Q: What are the starting sequences, and how does the design sit?

A: The target is a DUF3106 domain-containing protein from Alteromonadales, possibly just one domain of it.

Target: MKIRFAFLSLFIVVRGAVAASELGPPEGVSEEDWKAYLNLKKDRKAMLKKRFENELRIAPPLPPWKKHPDHQSGSMFWRMGVGEEYLTDYFSVYLKYASDDELKAYKLKYPAPRGWQDWYKEN

Starting minibinder: NRVLDQLFFIERRYRGDGDAADLIPRLVYRVYRRLNRHHHHHDDDDDEEELRAILRVAAHLLQRLRNAKTRKEARKYRRILEDLIDVIVV

This is the structural model for those sequences.
Amino acid sequence: MKIRFAFLSLFIVVRGAVAASELGPPEGVSEEDWKAYLNLKKDRKAMLKKRFENELRIAPPLPPWKKHPDHQSGSMFWRMGVGEEYLTDYFSVYLKYASDDELKAYKLKYPAPRGWQDWYKEN
Amino acid sequence: NRVLDQLFFIERRYRGDGDAADLIPRLVYRVYRRLNRHHHHHDDDDDEEELRAILRVAAHLLQRLRNAKTRKEARKYRRILEDLIDVIVV
Repeated sequence: MKIRFAFLSLFIVVRGAVAASELGPPEGVSEEDWKAYLNLKKDRKAMLKKRFENELRIAPPLPPWKKHPDHQSGSMFWRMGVGEEYLTDYFSVYLKYASDDELKAYKLKYPAPRGWQDWYKEN
Repeated sequence: NRVLDQLFFIERRYRGDGDAADLIPRLVYRVYRRLNRHHHHHDDDDDEEELRAILRVAAHLLQRLRNAKTRKEARKYRRILEDLIDVIVV
């Protein structure tokens, strides 16, 4: 893999995607369909914040190397299916919304092994 | 189910594309999970229409990714597809 930190590259790409949504629908896509996408995008942020407050803050998720130890960072497992969902909708959400004190305690309890350490760098 | 028919069409049409190899299973998983969650709640017609709209956008973007003339263009369409799939929260 040319990009050894695929998830880090994904975060950079995601920042660019906000600009793409402001450019209007891609050629051939109806305004109605694009509006439906933009509405779901807005709703996703709200839904994940609620997931943090109602679930993840109360019972912090195991980090990926504990939850699925048989799957190395960067493997296909984390790019689709249950692995991708766990990283995107659970683990990264906890890292994003946890307070500094919560995150400090979490990182102390769950030191990142080789291959996962970049996830603890603030992006 | 009209959402599942649409999803099946997309999978069948694009499953062979190397540039989309991970995107198709990712899309399939999230749509399927969302439909199973949704059947327990409210007016499924409105929610399913939103999913059908997302799938129409996905199909168009997958076609654009297939036909991309440059690496920059391919990265652009792939990026939008990843964002599109991610909005389907399960």

The binder's second helix lies over the target's Arg79 to Glu85, pairing arginines with acidic side chains. Its third helix runs along target residues Pro26 to Leu40, while its fourth helix and tail meet the target helix bearing Tyr37 and Arg44. All structures and outcomes here are model predictions, untested by experiment. Substituted residues always belong to the binder, and the partners they touch to the target.

Q: Arg56 forms a salt bridge with Asp33, Val89 rests on Arg44 and Met47, and Val90 touches Glu85 while its backbone hydrogen-bonds to Arg51. Would Arg56 to Met, Val89 to Ile and Val90 to Leu mature affinity?

A: No, they are predicted to erode it. Ile89 reaches Leu48, but the bonds from positions 56 and 90 disappear. The binder's Arg52 takes over the bridge to Asp33, apparently without making up for the losses.

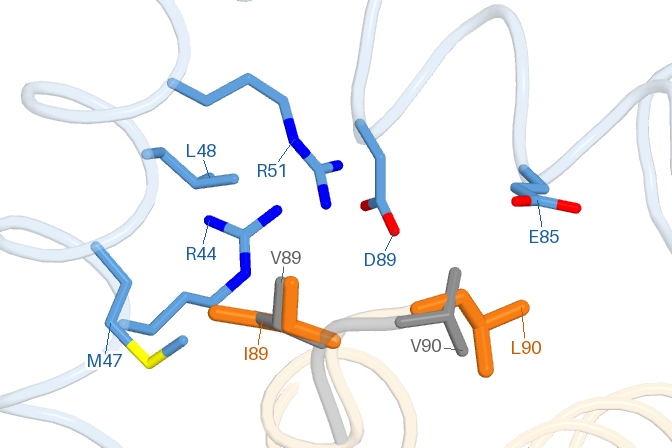
Val89 to Ile and Val90 to Leu near the target's Arg44, Met47 and Arg51, with old side chains gray, new ones orange and target residues blue. Throughout, dashed lines are the polar contacts of just the one model drawn; some don't hold up in repeat predictions, and the text doesn't count them.

Q: Leu84 lies against Tyr37, and Asp86 bonds to Arg44 through its backbone while sitting near the target's Glu84. What do Leu84 to Glu and Asp86 to Glu do to the strength of the complex?

A: They weaken it in the prediction. Both keep their partners, and Glu86 adds Thr88. Placing a charge against the Tyr37 ring may be costly, though neither substitution is isolated.

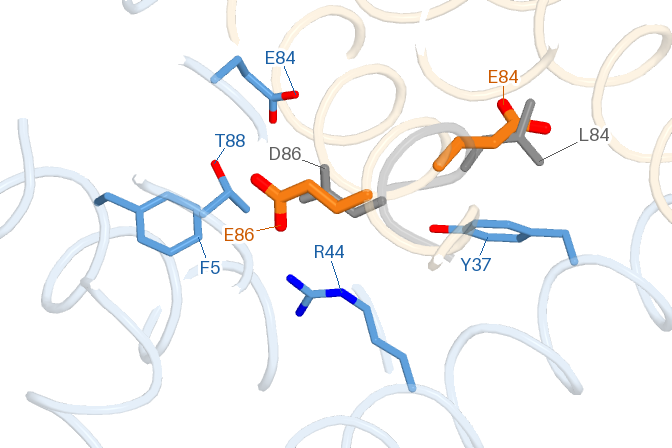
Leu84 to Glu and Asp86 to Glu, with the target's Tyr37, Arg44 and Thr88.

Q: Does binding get worse or better with Leu84 to Val alone, at that same Tyr37 contact?

A: Much better, the model predicts, and this variant becomes the current lead. Valine still touches Tyr37, so the contacts don't explain the gain. A shorter hydrophobic side chain may let the helix settle more comfortably.

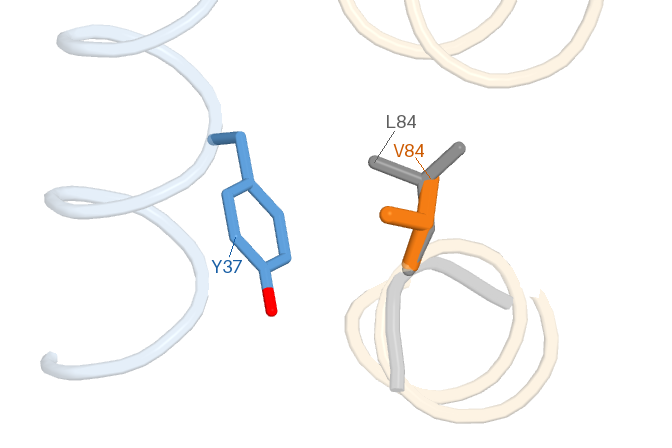
Leu84 to Val beside the target's Tyr37.

Q: Arg26 covers Met80 and pairs with Glu84, Asp83 grazes Tyr37 and Lys41, and Val87 nestles among Tyr37, Leu40 and Lys41. Do Arg26 to Trp, Asp83 to Phe and Val87 to Tyr make the binder stick better?

A: No, predicted binding is far worse, with no reliable placement on the target. The aromatic rings may crowd the interface, and Arg26's charge is gone.

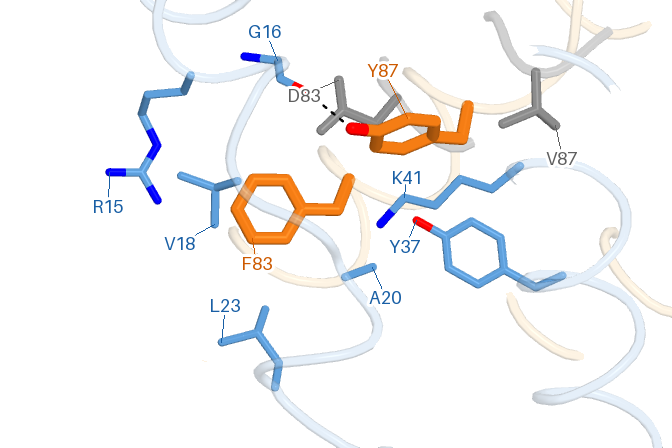
Val87 to Tyr and Asp83 to Phe, with target residues including Tyr37 and Lys41.

Q: Asp22 makes a salt bridge with Arg79. Would Asp22 to Leu count as affinity-maturing?

A: No, it lowers predicted affinity. Leucine touches Met76 instead, and the binder's Arg64 loses its hydrogen bond to the Glu27 backbone. The greasy contact seems a poor trade for the charge pair.

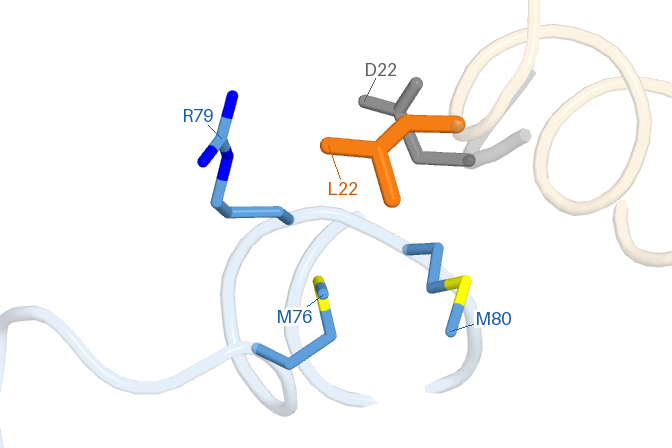
Asp22 to Leu near the target's Met76, Arg79 and Met80.

Q: Ala53 only brushes Asp33 and Ala36, while Val87 meets Tyr37, Leu40 and Lys41. How do Ala53 to Ser and Val87 to Ala affect the complex?

A: They are expected to weaken it. Ser53 gains a hydrogen bond to Asp33, but Ala87 no longer reaches Lys41. Thinner packing may outweigh the new bond in this setting.

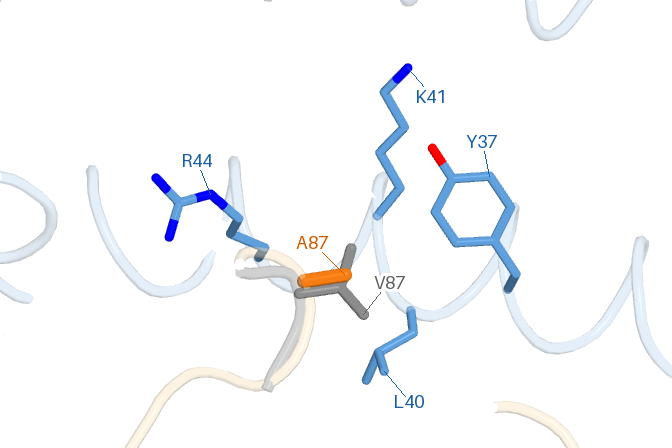
Val87 to Ala among the target's Tyr37, Leu40, Lys41 and Arg44.

Q: Glu50 rests on Leu40, close to the like-charged Asp43. Is binding worse or better with Glu50 to Gln plus Val87 to Ala, again beside Tyr37?

A: Worse, the model suggests. Gln50 removes the repulsion and Ala87 keeps its partners, while the binder's Arg26 slips off Met80. The local contacts offer no clear explanation.

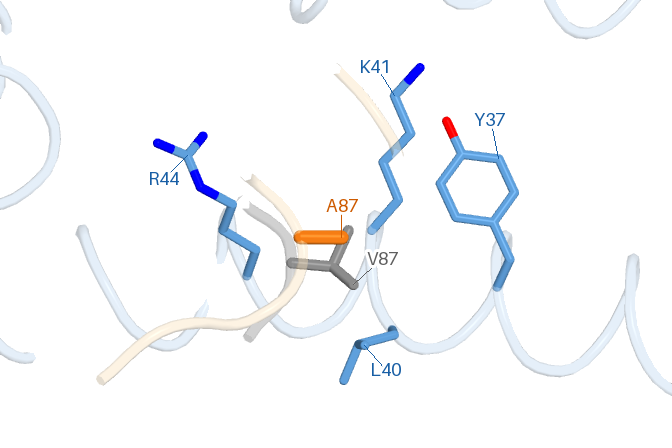
Val87 to Ala with the target's Tyr37, Leu40, Lys41 and Arg44.

Q: Arg26 pairs with Glu84, Val84 touches Tyr37, and Val89 lies on Arg44 and Met47. Do Arg26 to Glu, Val84 to Ile and Val89 to Leu help it stick?

A: No, computed binding is much worse, and the docking becomes uncertain. An acid facing the target's Glu84 is a plausible culprit, although the other substitutions may contribute.

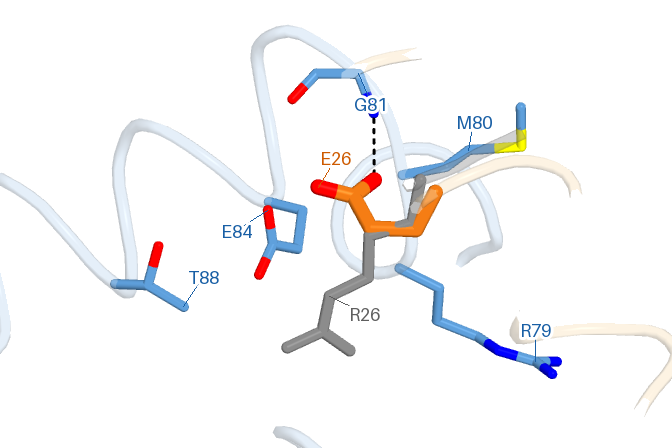
Arg26 to Glu near the target's Arg79, Met80 and Glu84.

Q: Ile54 touches Tyr37 and Leu40, Arg64 holds Glu27 by charge and a hydrogen bond, and Arg26 sits on Met80 and Glu84. Would Arg26 to Tyr, Ile54 to Glu and Arg64 to Phe mature affinity?

A: No, predicted affinity falls sharply, and no dependable arrangement emerges. Removing salt bridges while pushing an acid into a hydrophobic patch probably costs too much.

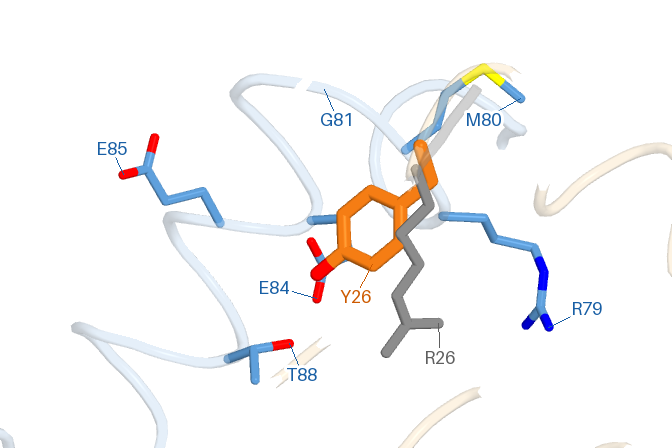
Arg26 to Tyr, overlaid on the earlier design's pose, near the target's Met80 and Glu84.

Q: His60 touches Val29 and bonds to the Gly28 backbone, Val84 meets Tyr37, and Asp86's backbone holds Arg44. What do His60 to Phe, Val84 to Ile and Asp86 to Leu do to the complex?

A: Nothing notable to its predicted strength, so the current lead stays. Phe60 trades its hydrogen bond for contact with Glu27, Ile84 stays on Tyr37, and Leu86 adds Thr88. The binder's Asp22 and Arg30 each lose a salt bridge, so gains and losses may cancel.

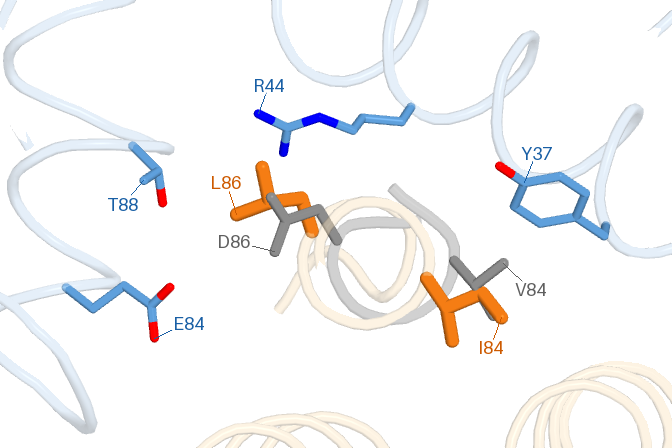
Asp86 to Leu and Val84 to Ile, with the target's Tyr37, Arg44 and Thr88.

Q: With Asp22 paired to Arg79, and Asp86 between Arg44 and the target's Glu84, is binding worse or better after Asp22 to Leu and Asp86 to Ala?

A: Worse, by prediction. Ala86 keeps the backbone bond, and Leu22 touches Met76 and Arg79 without a charge pair. That loss is the likelier cause, since Leu22 also hurts alone.

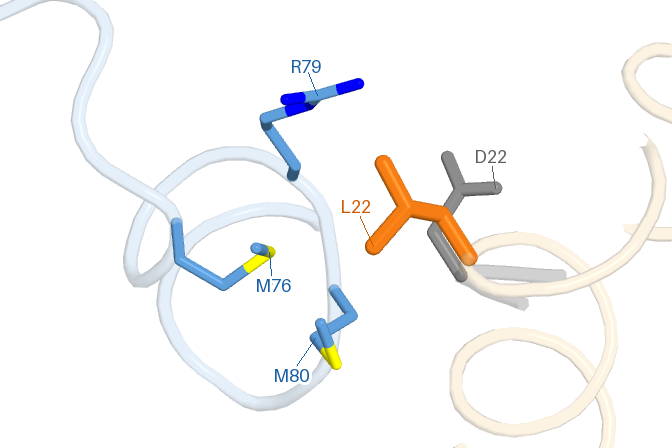
Asp22 to Leu with the target's Met76, Arg79 and Met80.

Q: Ala53 skims Asp33, Ile54 leans on Tyr37 and Leu40, and Asp86 neighbors the target's Glu84. Do Ala53 to Ser, Ile54 to Val and Asp86 to Ala make it stick better?

A: Yes, predicted binding improves, and all three pass into the current lead. Ser53 hydrogen-bonds to Asp33, Val54 just grazes Leu40, and Ala86 sheds the repulsion while still holding Arg44. The binder's Arg26 swaps its salt bridge for a bond to the Arg79 backbone. Ser53 and Ala86 each appear in weaker variants too, so the combination may be what matters.

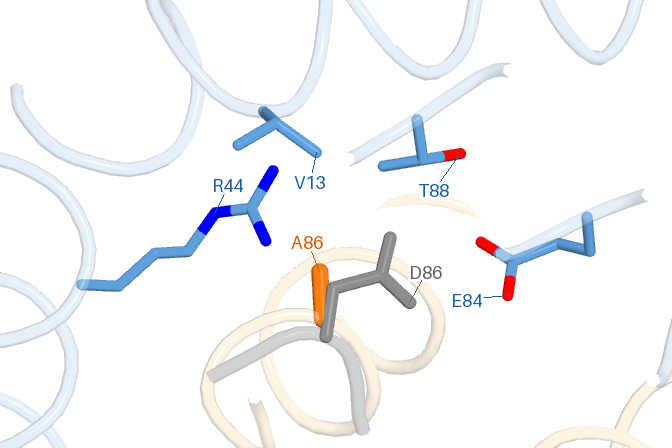
Asp86 to Ala near the target's Arg44, Glu84 and Thr88.

Q: Arg26 now bonds to Arg79's backbone, Arg56 pairs with Asp33, and Ala86 holds Arg44. Would Arg26 to Lys, Arg56 to Ile and Ala86 to Ser be affinity-maturing?

A: No, modelled affinity drops steeply. Lys26 retains only Met80, and Ile56 touches Asp33 without pairing. Ser86 keeps the backbone bond, which points suspicion at the lost arginines.

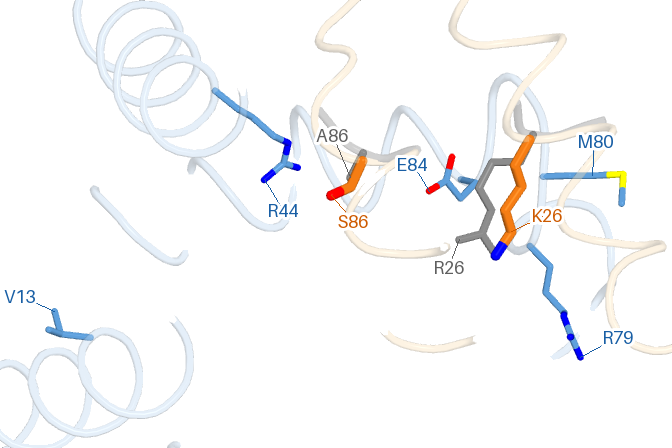
Arg26 to Lys and Ala86 to Ser, with the target's Arg44, Arg79, Met80 and Glu84.

Q: Val87 contacts Tyr37, Leu40 and Lys41, and Val89 contacts Arg44 and Met47. What do Val87 to Ala and Val89 to Ser do to the complex?

A: They are predicted to strengthen it, and both carry forward into the current lead. Ala87 keeps its partners, Ser89's backbone bonds to Arg44, and the binder's Val54 gains Ala36 and Tyr37. Smaller side chains may allow a closer fit, but Ala87's earlier showings suggest that depends on context.

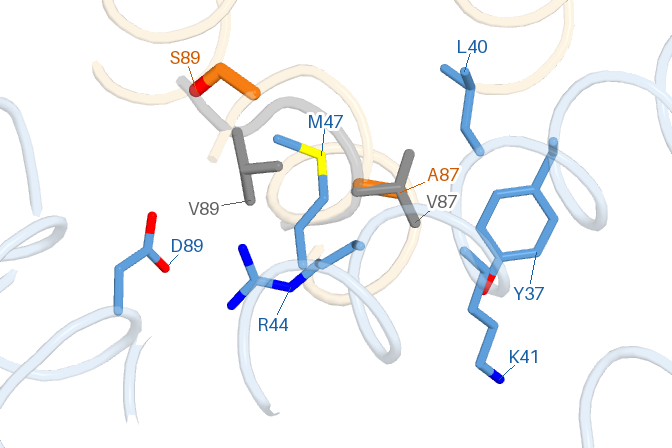
Val87 to Ala and Val89 to Ser near the target's Tyr37, Lys41, Arg44 and Met47.

Q: Arg26 touches Arg79, Met80 and Glu84, while Glu50 rests on Leu40. Does binding get worse or better with Arg26 to Lys and Glu50 to Pro?

A: Far worse, according to the model. Lys26 pairs with Glu84 but loses the bond to Arg79's backbone, and Pro50 makes no lasting contact. Proline may distort the helix, and lysine may be a poor stand-in for arginine's branched hydrogen-bonding tip.

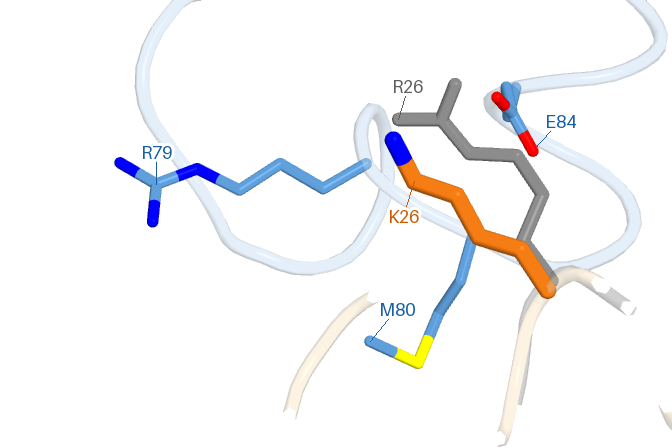
Arg26 to Lys beside the target's Arg79, Met80 and Glu84.

Q: Arg30 bridges to Glu84 and Asp89 despite nearby Arg44, and Ser53 bonds to Asp33. Do Arg30 to Tyr and Ser53 to Asp improve sticking?

A: No, expected binding is much worse, and the model cannot settle on a placement. Tyrosine cannot form those bridges, and Asp53 would probably repel Asp33.

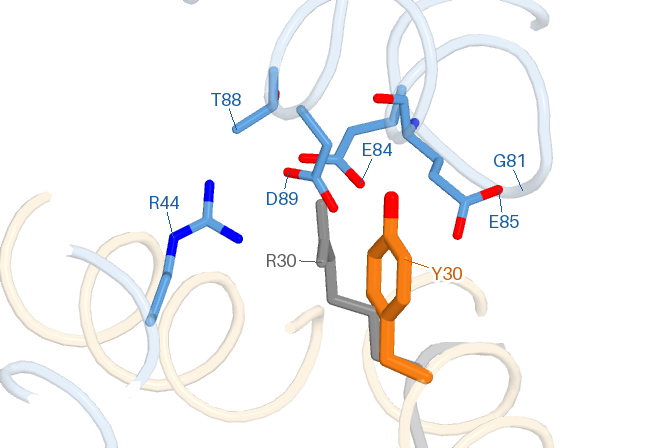
Arg30 to Tyr, overlaid on the earlier design's pose, near the target's Arg44, Glu84 and Asp89.

Q: Tyr29 covers Gly81 and Val82 and hydrogen-bonds to Glu85, while Asp83 and Ile88 lightly touch Tyr37 and Leu40, respectively. Would Tyr29 to Ala, Asp83 to Glu and Ile88 to Val mature affinity?

A: No, they greatly erode predicted affinity, leaving the binder's position unresolved. Losing the tyrosine ring is the likeliest cause, as the other changes are conservative and peripheral.

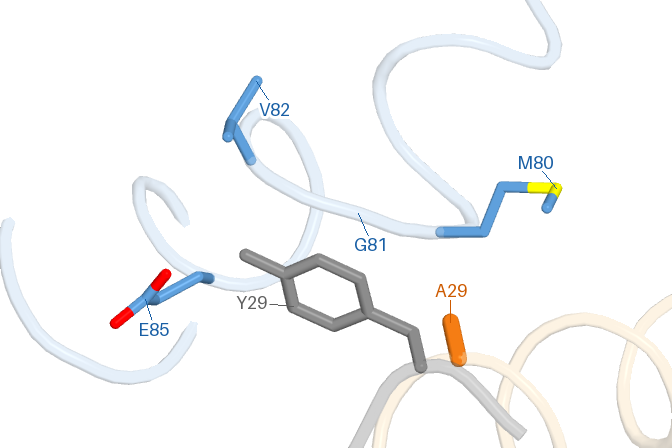
Tyr29 to Ala near the target's Gly81, Val82 and Glu85.

Q: Which design comes out best overall?

A: The one carrying Ala53 to Ser, Ile54 to Val, Leu84 to Val, Asp86 to Ala, Val87 to Ala and Val89 to Ser. It is predicted to bind far better than the start, with a confidently modelled interface.

Final sequence: NRVLDQLFFIERRYRGDGDAADLIPRLVYRVYRRLNRHHHHHDDDDDEEELRSVLRVAAHLLQRLRNAKTRKEARKYRRILEDVIAAISV

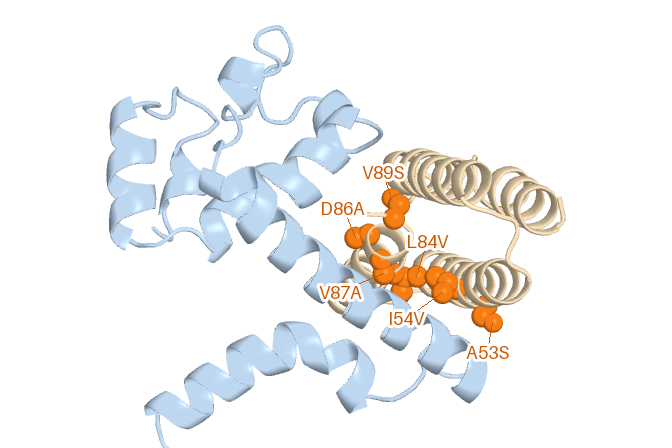
The whole final complex, with the target pale blue, the binder pale orange and side chains that differ from the start as orange spheres.

Q: What does this target want from a binder?

A: The predictions favor binder arginines at 26, 30, 33, 56 and 64, facing the target's acidic Glu84, Glu85, Asp89, Asp33 and Glu27. They also favor keeping the binder's Asp22 by Arg79 and its Tyr29 over Gly81 and Val82. Every variant replacing Arg26 fares far worse, though it never changes alone.

Around the target's Tyr37 and Leu40, compact hydrophobic side chains are preferred, most clearly valine at binder position 84. Val54, Ala87, a hydrogen-bonding Ser53, and small neutral residues at 86 and 89, whose backbones hold Arg44, have support only in combination. The predictions discourage acids facing the target's acids or hydrophobic patch, several added aromatic rings at once, proline in the third helix, and leucine in place of Asp22.